# Minibinder design against a Methylacidiphilum methyltransferase

The target is methylated-DNA--[protein]-cysteine S-methyltransferase from Methylacidiphilum, or possibly one domain of it. Enzymes of this family repair alkylated guanine in DNA.

Target sequence: MDSLISERDEKMTPVFSESALGPVQVVLLDGLPLELKRIDPKTPRLSELIEDSRRRFPLLFEQLYRTLVEGEIYFQQLHLERLPSFYKRVLQRVKTIPKGTVKNYGEIATEIGSPHGSRAVGSALARNPLPLLIPCHRVVKKDGAIGSFSMGGSTLKAKLLEKEGIILAKNHKFWIKQQGT

The site combines the target's extended N-terminal segment, from Met1 to Glu10, with a hydrophobic patch around its Met12, Pro14, Phe16 and Val27. Charged target residues, including Glu35, Lys37 and Arg82, also take part.

Starting binder, 93 residues: MEKYGGKDSPVYKFLEKFLKDEEVRREILEFIRELEESGENEVDIIVEDNGEEYLVKIIPYKSPSGKRMVLIIAYSADYLEFVAGRVLELKKE

The two are predicted to dock like this:
Amino acid sequence: MDSLISERDEKMTPVFSESALGPVQVVLLDGLPLELKRIDPKTPRLSELIEDSRRRFPLLFEQLYRTLVEGEIYFQQLHLERLPSFYKRVLQRVKTIPKGTVKNYGEIATEIGSPHGSRAVGSALARNPLPLLIPCHRVVKKDGAIGSFSMGGSTLKAKLLEKEGIILAKNHKFWIKQQGT
Amino acid sequence: MEKYGGKDSPVYKFLEKFLKDEEVRREILEFIRELEESGENEVDIIVEDNGEEYLVKIIPYKSPSGKRMVLIIAYSADYLEFVAGRVLELKKE
Repeated sequence: MDSLISERDEKMTPVFSESALGPVQVVLLDGLPLELKRIDPKTPRLSELIEDSRRRFPLLFEQLYRTLVEGEIYFQQLHLERLPSFYKRVLQRVKTIPKGTVKNYGEIATEIGSPHGSRAVGSALARNPLPLLIPCHRVVKKDGAIGSFSMGGSTLKAKLLEKEGIILAKNHKFWIKQQGT
Repeated sequence: MEKYGGKDSPVYKFLEKFLKDEEVRREILEFIRELEESGENEVDIIVEDNGEEYLVKIIPYKSPSGKRMVLIIAYSADYLEFVAGRVLELKKE
């Protein structure tokens, strides 16, 4: 028989921030980002929640702001242990894609040692608990199609990529404009 | 923030009350068993308490040391605002 026992004194705390996609909530577990959700901009007292977060966690709030708003890569450790091992490998690789660049699903699959696993990479990205912090929007299809995005679909993904300097073709397809080409 | 950190806050006490109920604990164990059988990673349930609805996510996993764990995290249903969370160990008797 199973039972639920032995709770650790672990603390979960929400931190509210702006992001490139509007306001978000990041839940921390033991100080590490655990889960990110977009929140309705009409949420009551949202401005106060964001200001309280800045006051309570000034260093973390600045790091979140630079990542979530400006697209920089700051977080070395994220709380991902609940995810399957393959998903963790995908998400850790994707975490390192710089702003203004993209990779395709096949490139990610090859880099994690599963060169035929492009579909499985897509499944892992659909389960990304930390969009923007793990920039899954920077993973696109090889043929130039944008692909899916769990935080609001391909339209929002396209807008994110444009803000990051990716040049999009008609019908929300894109190509990467490289410096000096 | 007082509503997330205060011990007398109704929000802080929701999950404590929820998890002390034996029927609730049995239902959570049933959900975990079903997840293990189906191979799904989590279950989301809606819980009502005092006229308020909460989205409760139940996520079993293995710790780095191999212990069977359960992440339970609750959000308000209205705006999906974080309410409370717990990490529990799942043991066989």

The binder's fourth strand pairs with the target's N-terminus, backbone to backbone, while its second helix rests against target Leu4. Each step makes one swap in the current lead, the best design so far. All structures and effects on binding here are computed, so they are plausible estimates rather than measurements.

## Step 1: p.Leu29Ser

In our computational screen, p.Leu29Ser is predicted to leave binding about unchanged. Leu29, in the binder's second helix, lies against target Asp2, Ser3 and Leu4, whereas serine only grazes Asp2. The leucine's packing therefore seems dispensable. The starting design remains the current lead.

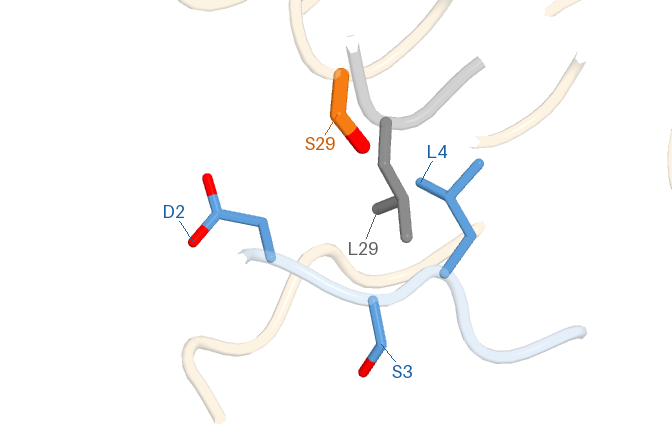
The p.Leu29Ser swap, with the old side chain in gray, the new one in orange, and target Asp2, Ser3 and Leu4 in blue. Only one of the repeated predictions is pictured each time, with dashes for its possible hydrogen bonds; the discussion ignores those that don't recur across predictions.

## Step 2: p.Glu93Phe

The p.Glu93Phe variant is expected to leave the binder about as able to bind the target. Glu93 ends the binder's fourth strand and forms a backbone hydrogen bond with target Met1. Phenylalanine finds no lasting partner, and binder Arg25 and Ile28 lose touch with target Leu4. This end of the interface appears forgiving, but the swap is not kept.

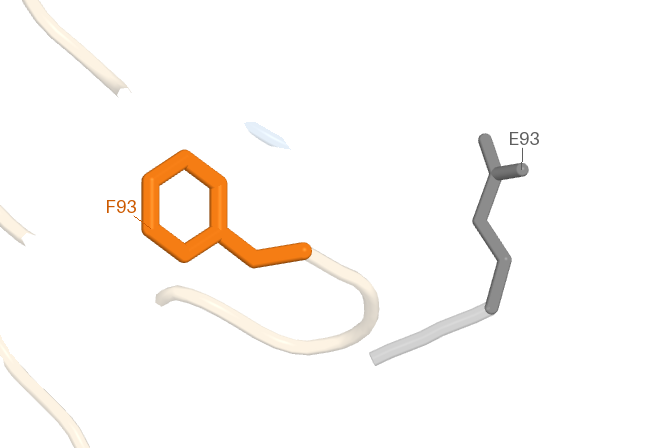
The p.Glu93Phe swap, with the old binder overlaid on the new pose and no target residue near enough to draw.

## Step 3: p.Ile73Trp

For p.Ile73Trp, predicted affinity is far lower than the current lead's. Ile73, in the binder's third strand, sits just within reach of target Met12, Leu34 and Glu35. The tryptophan variant has no reliable modelled pose, so its contacts cannot be read. The large indole may simply not fit, and the swap is dropped.

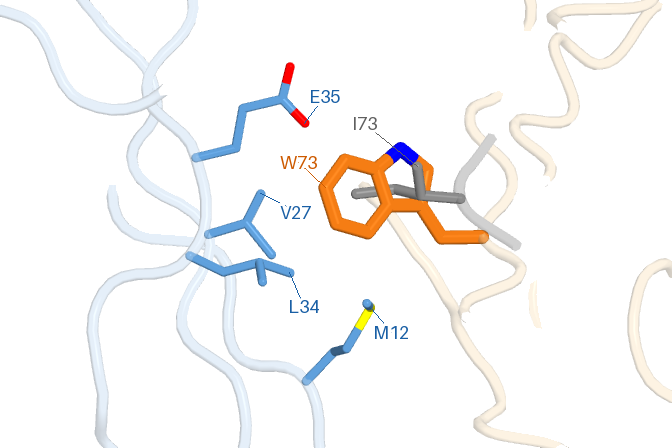
The p.Ile73Trp swap beside target Met12, Val27, Leu34 and Glu35.

## Step 4: p.Leu71Met

With p.Leu71Met, the binder is predicted to grip the target about the same. At this third-strand position, both side chains nestle against target Met12, Leu34 and Arg82, as expected of similarly sized hydrophobic residues. A salt bridge appears between binder Arg86 and target Glu10 without evident benefit. Leucine stays.

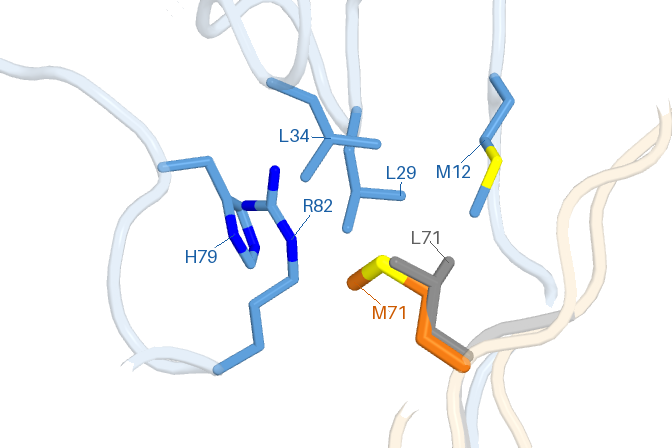
The p.Leu71Met swap among target Met12, Leu29, Leu34, His79 and Arg82.

## Step 5: p.Leu29Pro

As a result of p.Leu29Pro, computed affinity decreases. Leucine covers target Asp2, Ser3 and Leu4, while the proline variant cannot be placed with confidence. Since serine is tolerated here, the likely problem is proline disrupting the binder's second helix, as it lacks a backbone amide hydrogen. The swap is discarded.

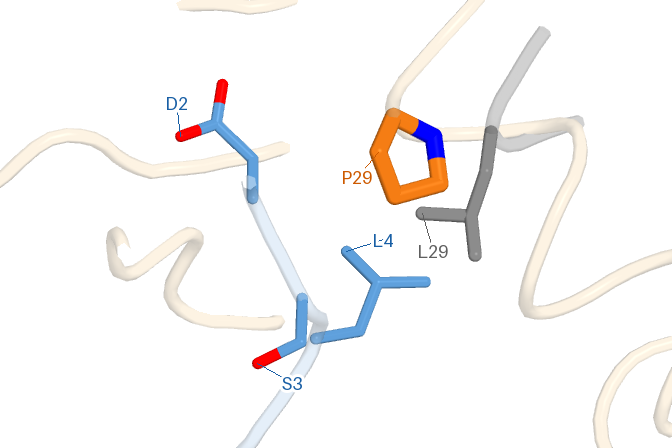
The p.Leu29Pro swap next to target Asp2, Ser3 and Leu4.

## Step 6: p.Leu80Pro

Our screen predicts that p.Leu80Pro strengthens binding. Leu80, in the loop before the binder's fourth strand, hydrogen-bonds through its backbone to target Gln25. Proline keeps that bond and adds packing against target Phe16 and Thr43, perhaps because its ring steadies the turn in a suitable shape.

Elsewhere, binder Tyr4 gains contacts with target Asp52 and Arg56, binder Tyr12 bonds to target Asp9, and binder Lys57 is no longer near the like charge of target Lys37. Some packing on target Leu34 and Glu81 is lost. This variant becomes the current lead.

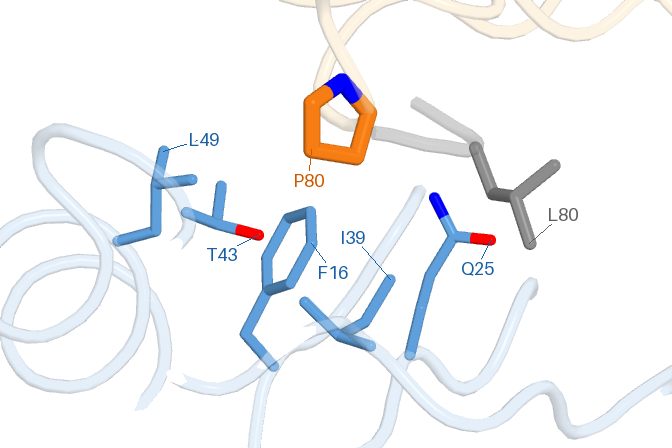
The p.Leu80Pro swap near target Phe16, Gln25 and Thr43, with the old binder overlaid on the new pose.

## Step 7: p.Gly85Asn

The p.Gly85Asn variant is expected to be less able to bind. Gly85, in the binder's fourth strand, shares a backbone hydrogen bond with target Glu10. Asparagine leans on target Met12 instead. The strand gains contacts with target Ser6 and Glu7, while the binder's helices lose contacts with target Glu7 and Asp9. Adding this side chain probably disturbs the strand pairing, and glycine is retained.

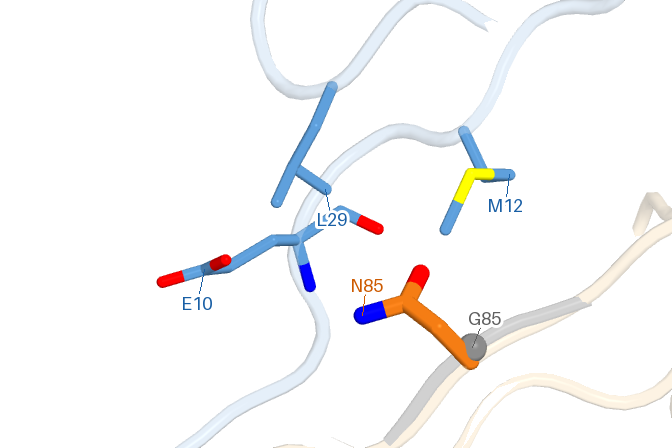
The p.Gly85Asn swap with target Glu10, Met12 and Leu29.

## Step 8: p.Arg86Tyr

Against the current lead, p.Arg86Tyr has lower predicted affinity. Arg86, also in the binder's fourth strand, packs against target Glu7 and Asp9 and forms salt bridges with both. Tyrosine keeps only the packing on Asp9, and the binder's helices also lose contacts with these acids. A neutral aromatic ring seems poorly suited to this acidic stretch. The swap is dropped.

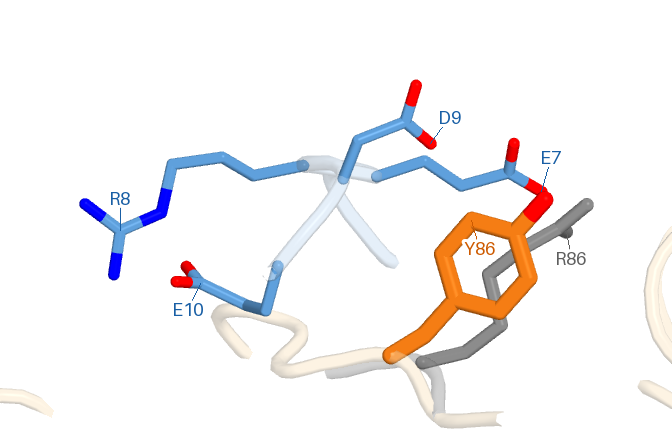
The p.Arg86Tyr swap alongside target Glu7, Arg8, Asp9 and Glu10.

## Step 9: p.Arg86Gln

With p.Arg86Gln, the modelled grip is about the same. Glutamine gives up both salt bridges and merely brushes target Ser6, Arg8, Asp9 and Glu10, so lost charge alone cannot explain the tyrosine result. New contacts may compensate: binder Val87 pairs with the backbone of target Glu7, and binder Leu88 meets target Ile5 and Ser6. Arginine stays.

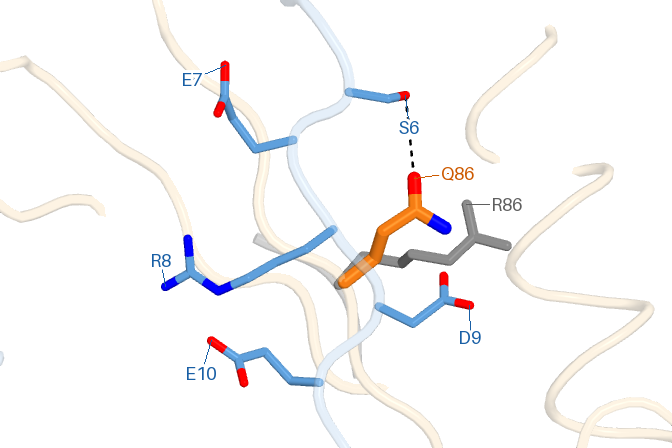
The p.Arg86Gln swap with target Ser6 through Glu10.

## Step 10: p.Glu93Ser

After p.Glu93Ser, predicted affinity holds. Serine preserves the backbone pairing with target Met1 and replaces glutamate's packing there with a hydrogen bond to that residue's backbone. The binder's terminal side chain again seems to matter little, and the current lead is unchanged.

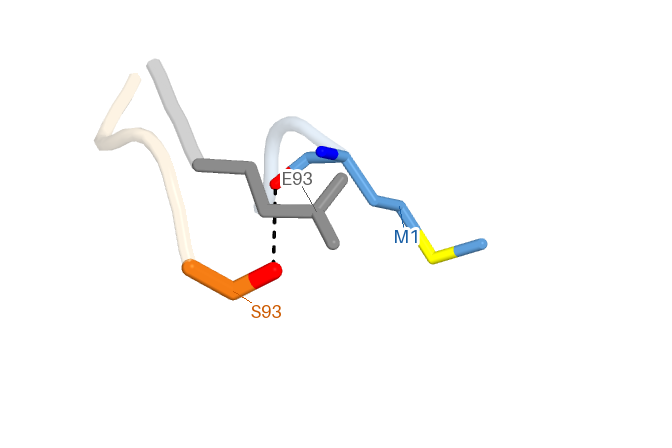
The p.Glu93Ser swap beside target Met1.

## Step 11: p.Glu2Asp

In our screen, p.Glu2Asp is predicted to make little difference to binding. Glu2, in the binder's opening loop, has no stable target contact, and aspartate only skims target Lys11. The swap conserves charge at the rim of the interface and is not carried forward.

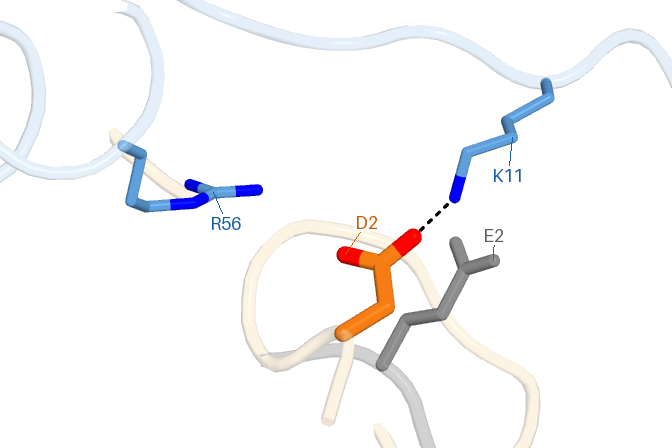
The p.Glu2Asp swap with target Lys11 and Arg56.

## Step 12: p.Ile46Asp

The p.Ile46Asp variant is expected to leave the binder better able to bind the target. Neither residue at this first-strand position makes a lasting target contact, and the only change elsewhere is that binder Tyr75 stops packing against target Val27. The contacts do not explain the gain. The swap joins p.Leu80Pro in the current lead.

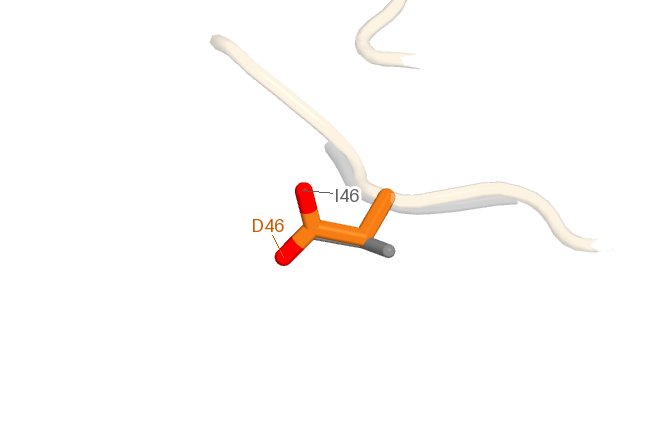
The p.Ile46Asp swap, with no target residue close enough to show.

## Step 13: p.Tyr12Arg

For p.Tyr12Arg, computed affinity is similar to the current lead's. Tyr12, in the binder's first helix, lies against target Asp9 and hydrogen-bonds to it. Arginine makes a salt bridge instead, but binder Glu16 now sits near the same acid. Attraction and repulsion may roughly cancel, and tyrosine is retained.

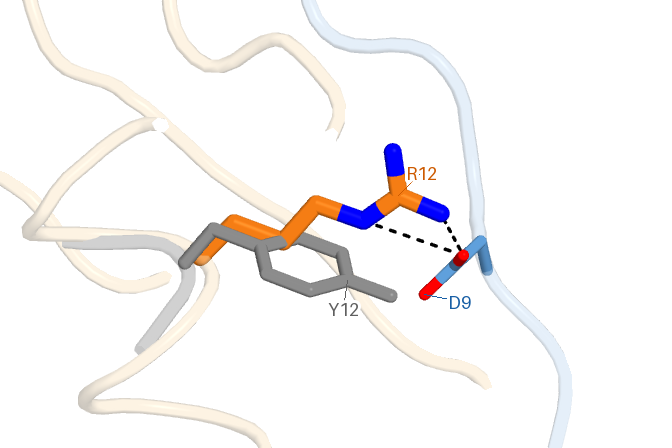
The p.Tyr12Arg swap next to target Asp9.

## Step 14: p.Tyr75Thr

With p.Tyr75Thr, the binder is predicted to grip the target worse. From the binder's third strand, Tyr75 hydrogen-bonds to target Glu35 and rests on target Lys37. Threonine bonds to Lys37 but seems too short to replace the ring and its distant hydroxyl. Binder Glu81 also leaves target Phe16 and Leu49, although binder Pro80 picks up the latter. The swap is discarded.

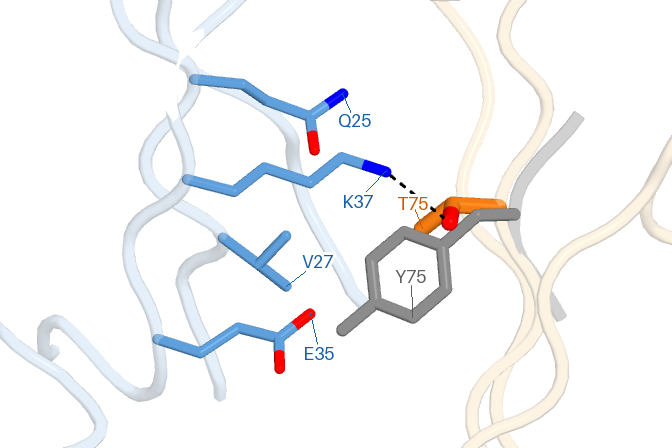
The p.Tyr75Thr swap among target Gln25, Val27, Glu35 and Lys37.

## Step 15: p.Asn41Pro

As a result of p.Asn41Pro, predicted affinity increases. Asn41, in the loop after the binder's second helix, touches only target Pro84. Proline extends that packing to target Tyr87 and Arg127. Its nonpolar ring plausibly suits the target's proline and aromatic rings, and may also stiffen the loop. The swap is carried forward.

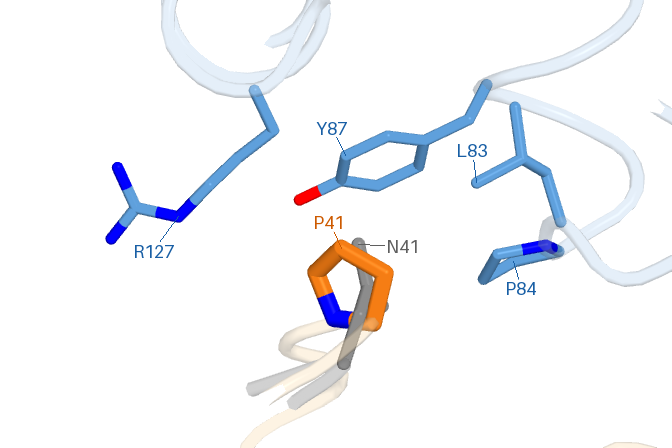
The p.Asn41Pro swap with target Leu83, Pro84, Tyr87 and Arg127.

## Step 16: p.Glu42Asp

Our screen predicts stronger binding for p.Glu42Asp. In the same binder loop, Glu42 lies near another negative charge, target Glu35. Aspartate, one methylene shorter, instead engages target Arg127 through a salt bridge and a backbone hydrogen bond. Trading repulsion for attraction is the likely benefit, and this variant becomes the current lead.

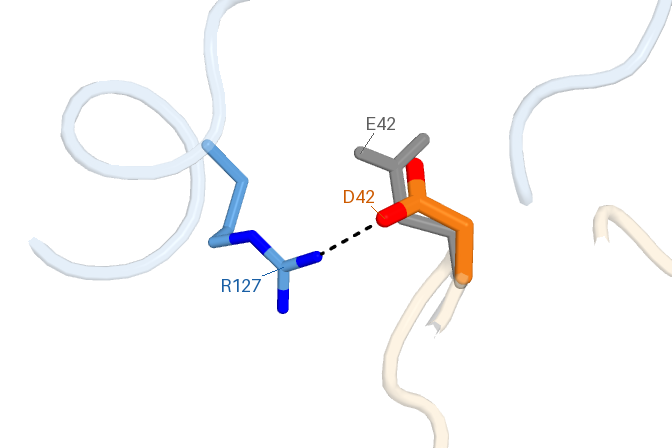
The p.Glu42Asp swap beside target Arg127.

## Step 17: p.Lys3Met

The p.Lys3Met variant is expected to bind about as well as the current lead. Lys3, in the binder's opening loop, makes only glancing contact with target Asp52, and methionine has no consistent partner. There seems little to lose here, and the swap is not kept.

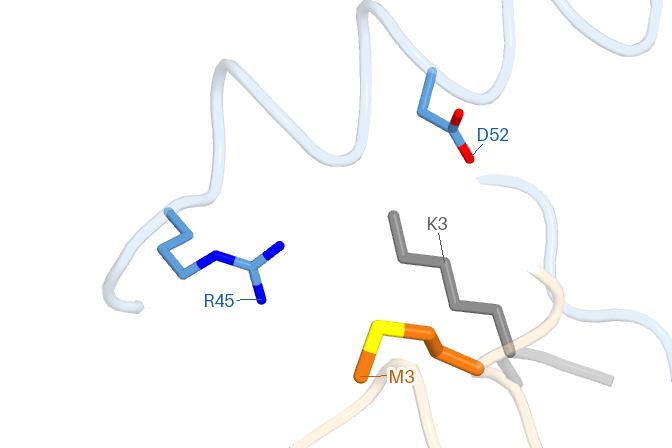
The p.Lys3Met swap with target Arg45 and Asp52.

## Step 18: p.Arg86Tyr

Repeated on the updated current lead, p.Arg86Tyr gives lower predicted affinity. Tyrosine lies along target Glu7, Arg8 and Asp9 but cannot make arginine's salt bridges. Binder Tyr12 and Tyr61 lose their hydrogen bonds to target Asp9 and Arg82, respectively, and binder Leu19 leaves target Glu7. As in step 8, the ring seems to unsettle surrounding contacts, and arginine stays.

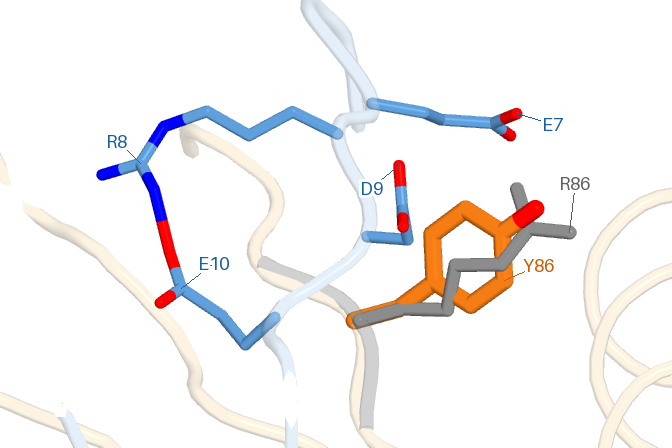
The p.Arg86Tyr swap near target Glu7, Arg8, Asp9 and Glu10.

## Final design: p.Asn41Pro/p.Glu42Asp/p.Ile46Asp/p.Leu80Pro

The best design overall comes from step 16. It is predicted to bind far better than the starting binder, and its interface is modelled with confidence.

Final sequence: MEKYGGKDSPVYKFLEKFLKDEEVRREILEFIRELEESGEPDVDIDVEDNGEEYLVKIIPYKSPSGKRMVLIIAYSADYPEFVAGRVLELKKE

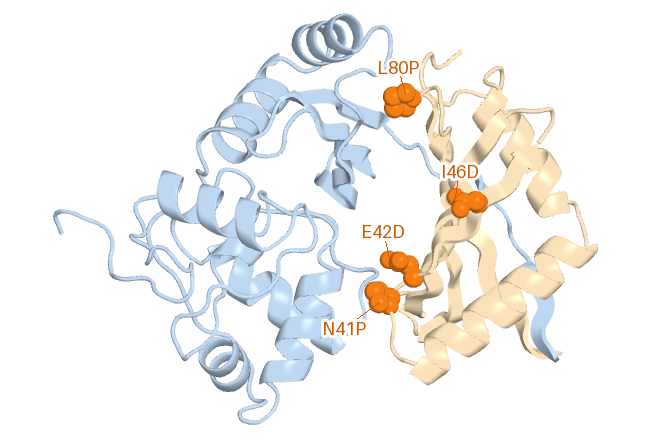
The whole final complex, with the target in pale blue, the binder in pale orange, and side chains that differ from the start as orange spheres.

## What this target wants from a binder

The predictions favor a binder strand that pairs with the target's N-terminal backbone, here through binder Gly85, Val87, Glu89, Lys91 and Glu93. The target's acidic Glu7 and Asp9 are met by positive or hydrogen-bonding side chains at binder Tyr12, Arg25 and Arg86, although glutamine also serves at position 86.

Over target Met12, the models favor moderately sized hydrophobic residues: binder Ile73, Val83 and either leucine or methionine at position 71. Binder Tyr75 supplies a ring for target Lys37 and a hydroxyl for target Glu35.

The predicted gains lie mostly in binder loops: Pro80 against target Phe16 and Thr43, Pro41 against target Pro84 and Tyr87, and the short acid Asp42 facing target Arg127. Binder Asp46 is also favored, for no visible reason. The swaps tried at binder positions 2, 3 and 93 make little difference.

In the binder, the predictions argue against proline at helical position 29, threonine at 75, asparagine at 85, tyrosine at 86 and, most strongly, a bulky tryptophan at 73.